Side-chain swaps in a minibinder for a rhodanese domain-containing protein

The target is a rhodanese domain-containing protein from a Flavobacteriales bacterium.

Target sequence: MEISAQTLKDYILKGKNFQLIDIRENYEFEAYNIGGINIPMDEVMTNLHLLDFKKPIVFCCTEGLKSKALINILNRKIENSTLYSLKGGIMNYYEEFEI

Starting binder: SARGIVKGMTLEEILEYVENYVKEFLKENPKPTKKAREILLNAVRDVLEGIKDNDYKDSAVLSFGKKIKKYMPEFYDVVSDKVYKTYLEVMAAQ

Co-folded model of the target and the binder:
């Protein structure tokens, strides 16, 4: 399931109880980010203990491609979770709110 | 996306297309050994063939990413994006 940049911004501004997970490489996260926890995509499955599947989780990457693939995989393994991919990724989020 | 590479293609044609794409990148970047290139191309095939057999190789998708980062770090984004885009388009066509 995808989440729009506007909806994510609303979640952040309203202090909604959710997790934001940036699955880009650490050097990309350190260069710029929109917050949350950085877990590179290839380390997510060995770091599931960092995820709270009882609340919504928004995964983001640069353009939304890797995060869409990741939630497709996780939805087959984790029951009763609410997983989102940020539509258009961090690039789209930045364009909508930094201009 | 209007740029779906799977439109009008069989799964076998998609596999060949992605393998050739990776082979062309590897020709331009001879740094990896012949064995490392073979391992990488086999990992690409494993991901896509897992989809073909209705057998999802989720660990193969993650192992593929690690292998690209290890052997061709400067091309990680471009090559992995091609594979992930193909994976998603195959999944959407099912």

Every structure and every effect on binding described here comes from computation, not experiment.

What happens when the binder's aspartate 58 goes to serine and tyrosine 76 to leucine?

Result: The modelled interface deteriorates. Asp58, in helix 4, lies against target Ile73 and forms salt bridges with Arg76 and Lys77, while binder Tyr76, in helix 5, rests on target Lys66. Losing the charge or the ring could matter, but the variant has no reliable pose to inspect. The starting design remains the current lead.

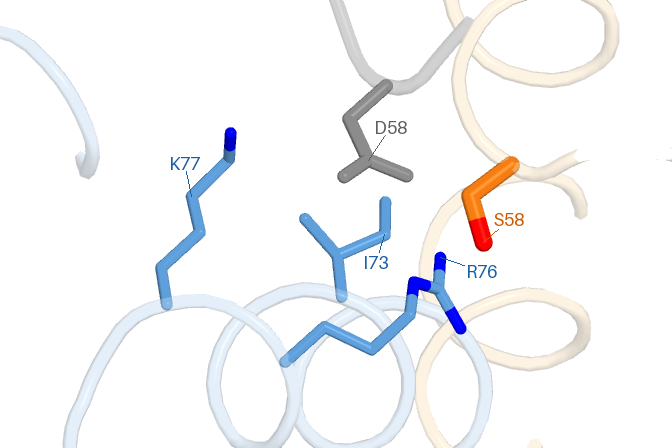
Aspartate 58 to serine beside target Ile73, Arg76 and Lys77, with the old side chain gray, the new one orange and target residues blue. Here and below, any dashes link polar atoms that lie close in one sampled model; the description keeps to bonds found in a majority of the models.

How does the binder fare with lysine 66 to tyrosine and leucine 88 to glutamine?

Result: It is predicted to bind worse, and its placement becomes uncertain. Binder Lys66 touches target Asp42, and Leu88 sits against target Lys68 and Ala69. The swaps remove a positive charge near an acid and put a polar group at a hydrophobic contact. Neither is kept.

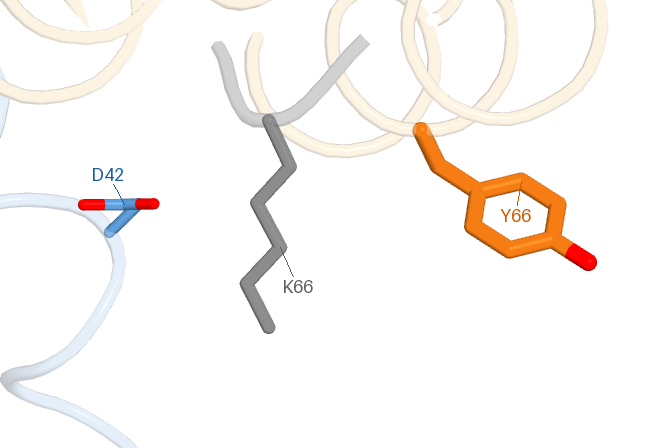
Lysine 66 to tyrosine near target Asp42, overlaid on the earlier pose.

What follows from glycine 4 to leucine and glutamate 28 to lysine in the binder?

Result: The modelled interface improves. These positions, in helices 1 and 2, make no lasting target contact before or after, and binder Asp81 even loosens from target Leu65, so the contacts do not explain the gain. This variant becomes the current lead.

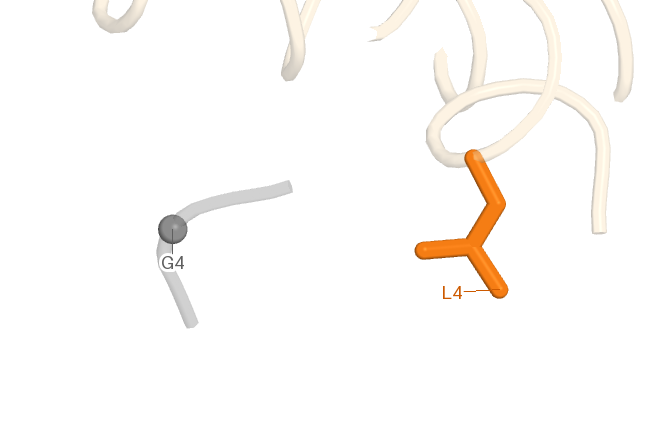
Glycine 4 to leucine, with no target residue close enough to draw.

What about the binder's tyrosine 84 to phenylalanine, with leucine 88 to glutamine?

Result: Predicted binding is far worse, with no dependable pose. Tyr84 nestles among target Met41, Leu65, Lys66 and Ala69, and Leu88 now touches target Leu65 and Lys68. Phenylalanine keeps the ring and drops only the hydroxyl, but its effect cannot be separated from that of the polar glutamine. The current lead stands.

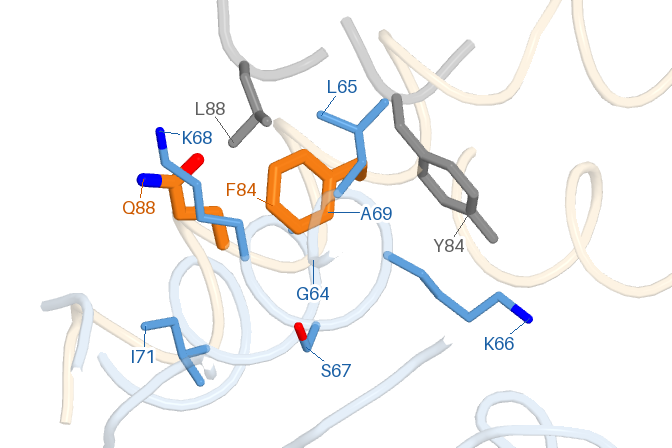
Tyrosine 84 to phenylalanine and leucine 88 to glutamine, overlaid on the earlier pose near target Leu65, Lys66, Lys68 and Ala69.

Suppose the binder takes lysine 69 to leucine and lysine 85 to arginine. What then?

Result: The modelled interface deteriorates sharply, and both swaps are dropped. In the current lead, Lys69 lies against target Glu25 and pairs with target Glu28, though it is also near the like charge of target Lys66. Leucine cannot form that salt bridge. Arginine keeps the charge at 85 but brings a bulkier tip to target Leu65. No convincing pose emerges.

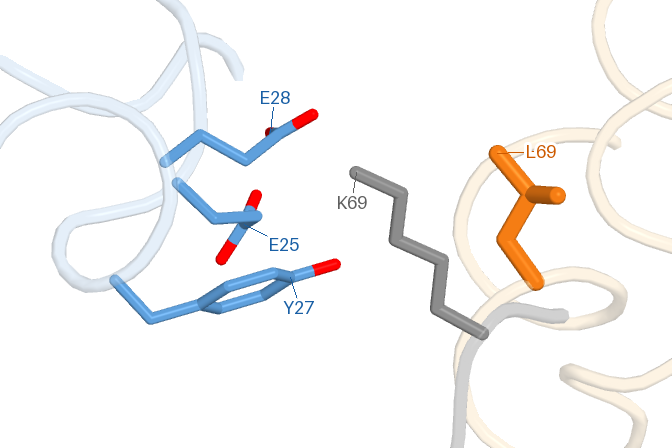
Lysine 69 to leucine, overlaid on the earlier pose near target Glu25, Tyr27 and Glu28.

How do lysine 69 to asparagine and leucine 88 to tryptophan affect the binder?

Result: It is predicted to bind far worse and cannot be placed reliably. Asparagine is polar but too short and neutral to mimic lysine among the target's glutamates. Tryptophan may crowd target Leu65 and Lys68. The current lead is unchanged.

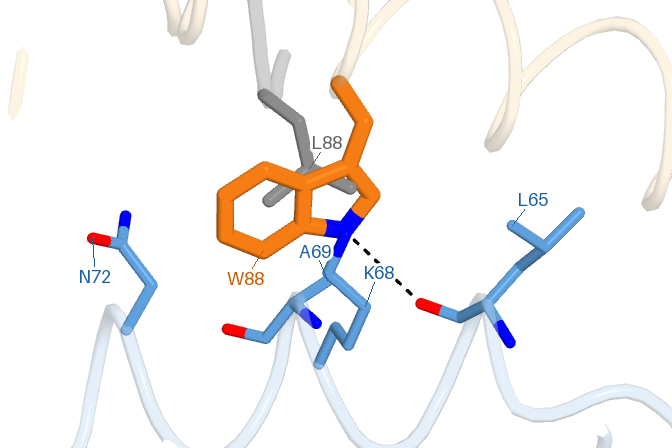
Leucine 88 to tryptophan near target Leu65, Lys68, Ala69 and Asn72.

And if the binder's lysine 69 and leucine 88 both go to isoleucine?

Result: A large deterioration in the modelled interface rules this variant out and leaves its pose in doubt. Position 69 again loses its salt bridge. Isoleucine at 88 preserves size and hydrophobicity, which suggests the missing charge is the problem, although branching near the backbone can also disturb a helix.

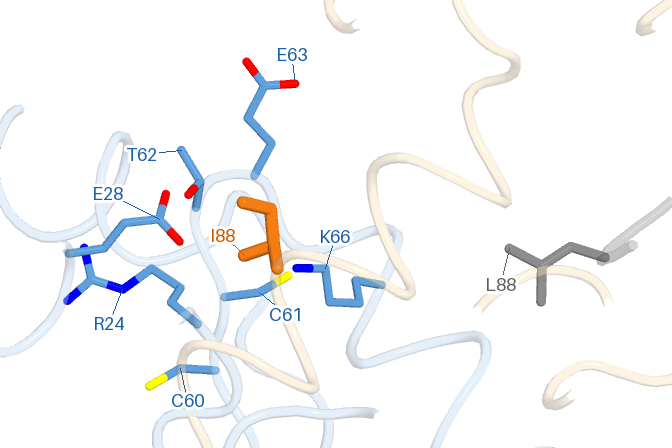
Leucine 88 to isoleucine, overlaid on the earlier pose, with target residues including Arg24, Glu28, Glu63 and Lys66.

What comes of aspartate 81 to serine and lysine 82 to leucine in the binder's helix 5?

Result: The variant is predicted to bind better and becomes the current lead. Both Asp81 and Ser81 only graze target Leu65, and neither residue at 82 holds a target contact. Removing a charge beside a hydrophobic side chain may help, but no new contact at either position accounts for the gain.

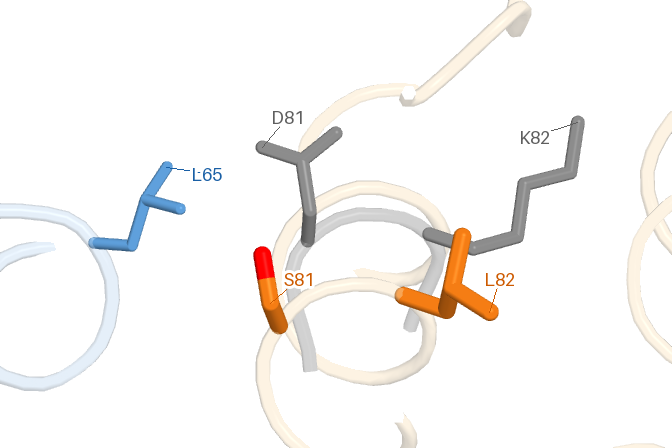
Aspartate 81 to serine and lysine 82 to leucine near target Leu65.

What is the effect of the binder's tyrosine 21 to phenylalanine and aspartate 46 to glutamate?

Result: The modelled interface deteriorates, so neither is retained. These conservative swaps in helices 2 and 3 involve no persistent target contact, old or new, and the cause is unclear.

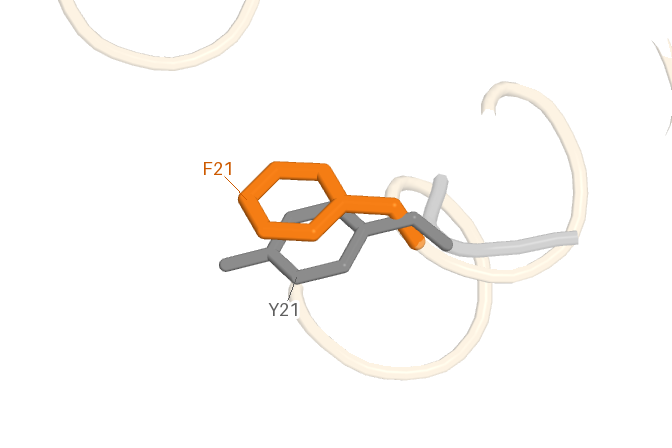
Tyrosine 21 to phenylalanine, with no target residue within drawing range.

How does the binder respond to aspartate 58 to glutamate and tyrosine 87 to tryptophan?

Result: It is predicted to bind much worse, with no trustworthy pose. Asp58 pairs with target Arg76. Tyr87 lies across target Ala69, Asn72 and Ile73 and hydrogen bonds to Asn72 and Arg76. The swaps preserve charge and aromatic character but change reach and remove the hydroxyl, so precise geometry may matter here. The current lead holds.

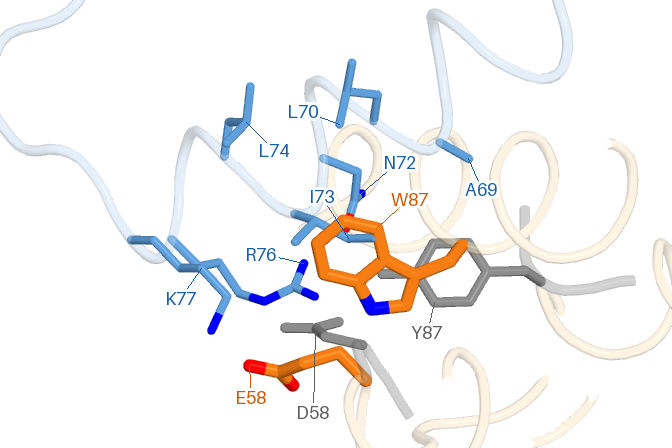
Tyrosine 87 to tryptophan and aspartate 58 to glutamate, overlaid on the earlier pose near target Asn72, Ile73 and Arg76.

What do aspartate 55 to glutamate and serine 63 to leucine do in the binder's helix 4?

Result: The modelled interface improves greatly, and this variant becomes the current lead. Neither old residue holds a target contact. Glu55 just brushes target Arg76, and Leu63 has no regular partner on the target.

Contacts shift elsewhere, however. Binder Asn54, Lys69 and Tyr76 gain contacts with target Arg76, Asp42 and Glu25, respectively. Binder Leu62, Lys66 and Tyr84 give up target Met45, Asp42 and Leu65. Leucine favors helices more than serine does and may alter how helix 4 sits, though either swap could contribute.

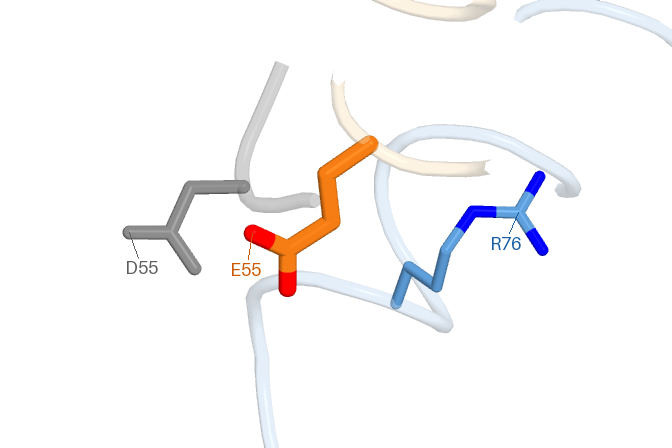
Aspartate 55 to glutamate near target Arg76.

Where do lysine 85 to arginine and tyrosine 87 to glutamate leave the binder?

Result: Predicted binding is much worse and the pose unresolved, so both are discarded. Lys85 rests on target Leu65. Glutamate at 87 might seem a partner for target Arg76, but it lacks the ring that covers target Ala69 and Ile73. That loss is a plausible cause, though Arg85 may share it.

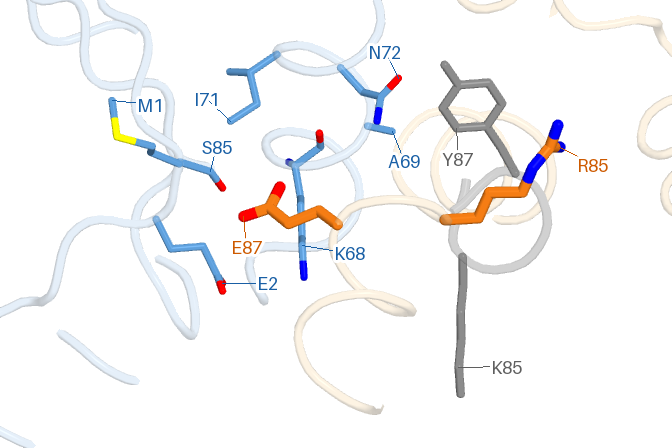
Tyrosine 87 to glutamate and lysine 85 to arginine, overlaid on the earlier pose near target Lys68, Ala69 and Asn72.

What if the binder's leucine 62 goes to glutamine and leucine 88 to tyrosine?

Result: The modelled interface deteriorates badly. Leu62 meets target Ile73, and Leu88 meets target Lys68 and Ala69. The binder moves, and neither replacement keeps a stable contact. One is polar and the other bulkier, so both may fit poorly. The current lead stays.

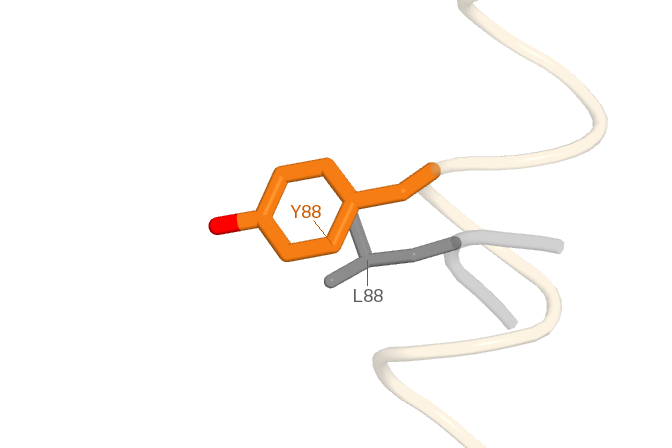
Leucine 88 to tyrosine, with no target residue near enough to show.

How does the binder do with leucine 62 to phenylalanine and serine 80 to glutamine?

Result: It is predicted to bind far worse, without a credible pose. Phenylalanine is hydrophobic but may be too large beside target Ile73. Ser80 hydrogen bonds to target Lys66, a bond the longer glutamine may be badly placed to make. Neither swap carries forward.

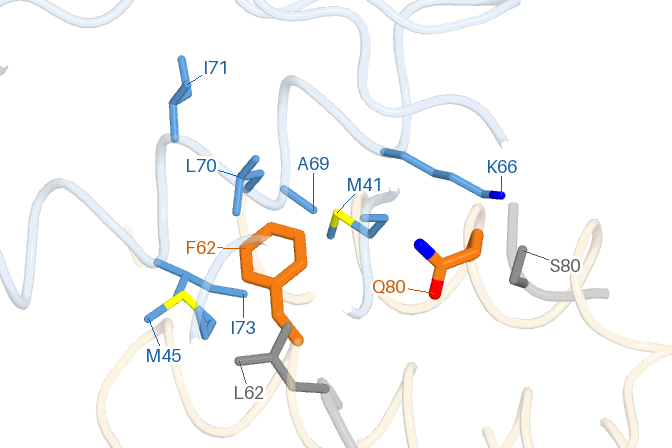
Leucine 62 to phenylalanine and serine 80 to glutamine, overlaid on the earlier pose near target Met41, Met45, Lys66 and Ile73.

What happens with lysine 69 to glutamine and lysine 85 to glutamate in the binder?

Result: The modelled interface deteriorates steeply, and the variant is set aside. Lys69 now bridges target Glu25 and Asp42, whereas Gln69 holds no contact. The binder shifts, and position 85 leaves target Leu65 to touch Ile73 and pair with Arg76. This new salt bridge, and relief of a repulsion between binder Asp77 and target Glu28, evidently do not make up for the lost arrangement.

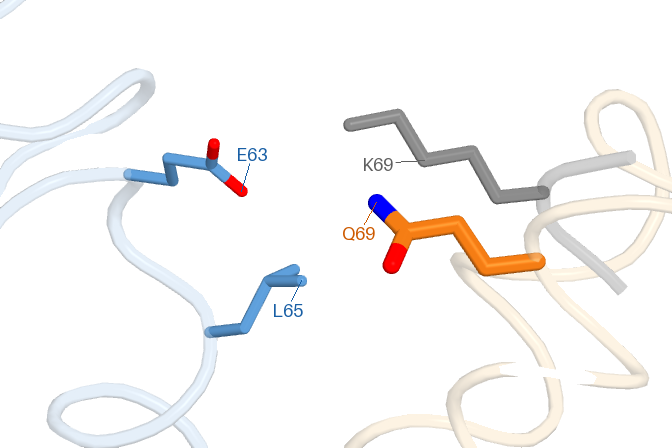
Lysine 69 to glutamine, shown in the new pose near target Glu63 and Leu65.

What follows when the binder's lysine 28 returns to glutamate and leucine 63 to serine?

Result: The variant is predicted to bind far worse, although neither position has a lasting target contact. Binder Leu62, Lys66 and Tyr84 regain their earlier partners, while binder Asn54, Lys69 and Ser80 lose contacts with target Arg76, Asp42 and Lys66, respectively. Glu55 is still present, so it cannot sustain the newer arrangement alone. Leu63, Lys28 or both appear to help indirectly, and both stay.

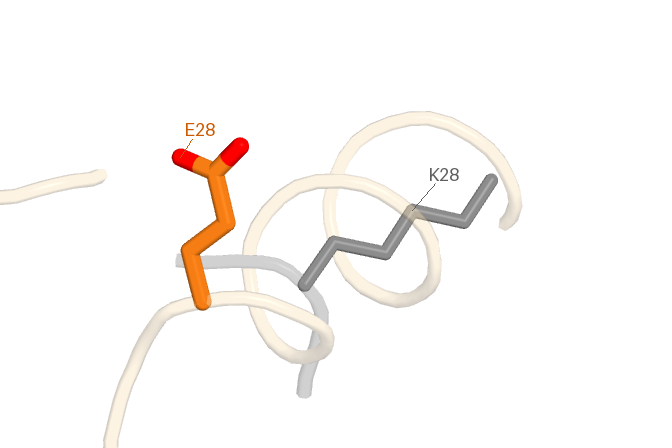
Lysine 28 to glutamate, with no target residue close enough to draw.

How do leucine 62 to phenylalanine and serine 81 to isoleucine affect the binder?

Result: The modelled interface deteriorates markedly and the pose is unreliable. Phe62 may again crowd target Ile73. Ser81 only skims target Leu65 and Lys66, and a branched side chain may not fit there. The current lead is retained.

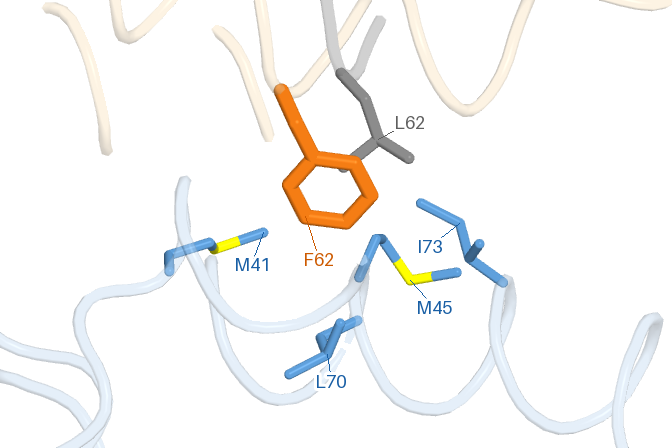
Leucine 62 to phenylalanine near target Met41, Met45, Leu70 and Ile73.

What about the binder's tyrosine 76 to methionine and leucine 88 to phenylalanine?

Result: Predicted binding is far worse, with no settled pose, and neither swap is kept. Methionine removes the ring lying against target Glu25, while phenylalanine adds a rigid one against target Lys68 and Ala69. Either could spoil the fit.

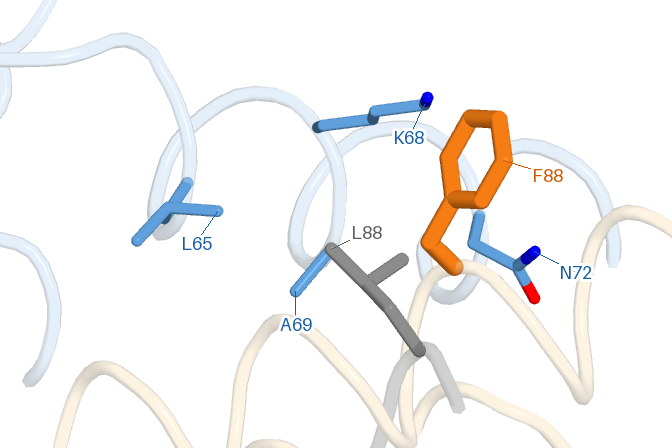
Leucine 88 to phenylalanine, overlaid on the earlier pose near target Leu65, Lys68, Ala69 and Asn72.

The best design overall carries glycine 4 to leucine, glutamate 28 to lysine, aspartate 55 to glutamate, serine 63 to leucine, aspartate 81 to serine and lysine 82 to leucine. It is predicted to bind far better than the start, with a confidently modelled interface.

Final binder: SARLIVKGMTLEEILEYVENYVKEFLKKNPKPTKKAREILLNAVRDVLEGIKDNEYKDSAVLLFGKKIKKYMPEFYDVVSSLVYKTYLEVMAAQ

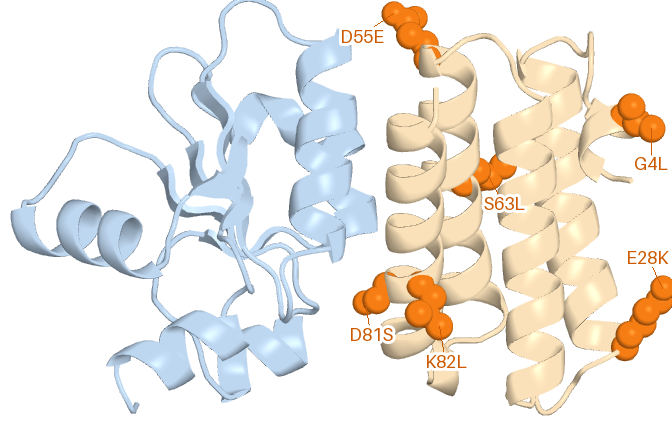
The final complex, with the target pale blue, the binder pale orange and side chains that differ from the start as orange spheres.

What does this target want from a binder? The predictions favor closely fitted side chains on helices 4 and 5. Binder Tyr84 and Tyr87 cover target Met41, Lys66, Ala69 and Ile73, with Tyr87 also hydrogen bonding to Asn72 and Arg76. Leucine suits binder position 62, against target Ile73, and position 88, against target Lys68 and Ala69.

Around these, the predictions favor a long positive side chain at binder 69 for target Glu25 and Asp42, and a short acid at 58 for target Arg76. Binder Ser80 supplies a small hydrogen-bonding partner for target Lys66, while binder Tyr76 and Lys85 rest on target Glu25 and Leu65.

The models argue against neutralizing binder 69, putting polar or aromatic residues at 62 or 88, and replacing the interface tyrosines. Because every swap came with a partner, these preferences are inferences. All the predicted gains come from positions with little or no target contact, so the favored approach is to preserve the main contacts and vary the residues around and behind them.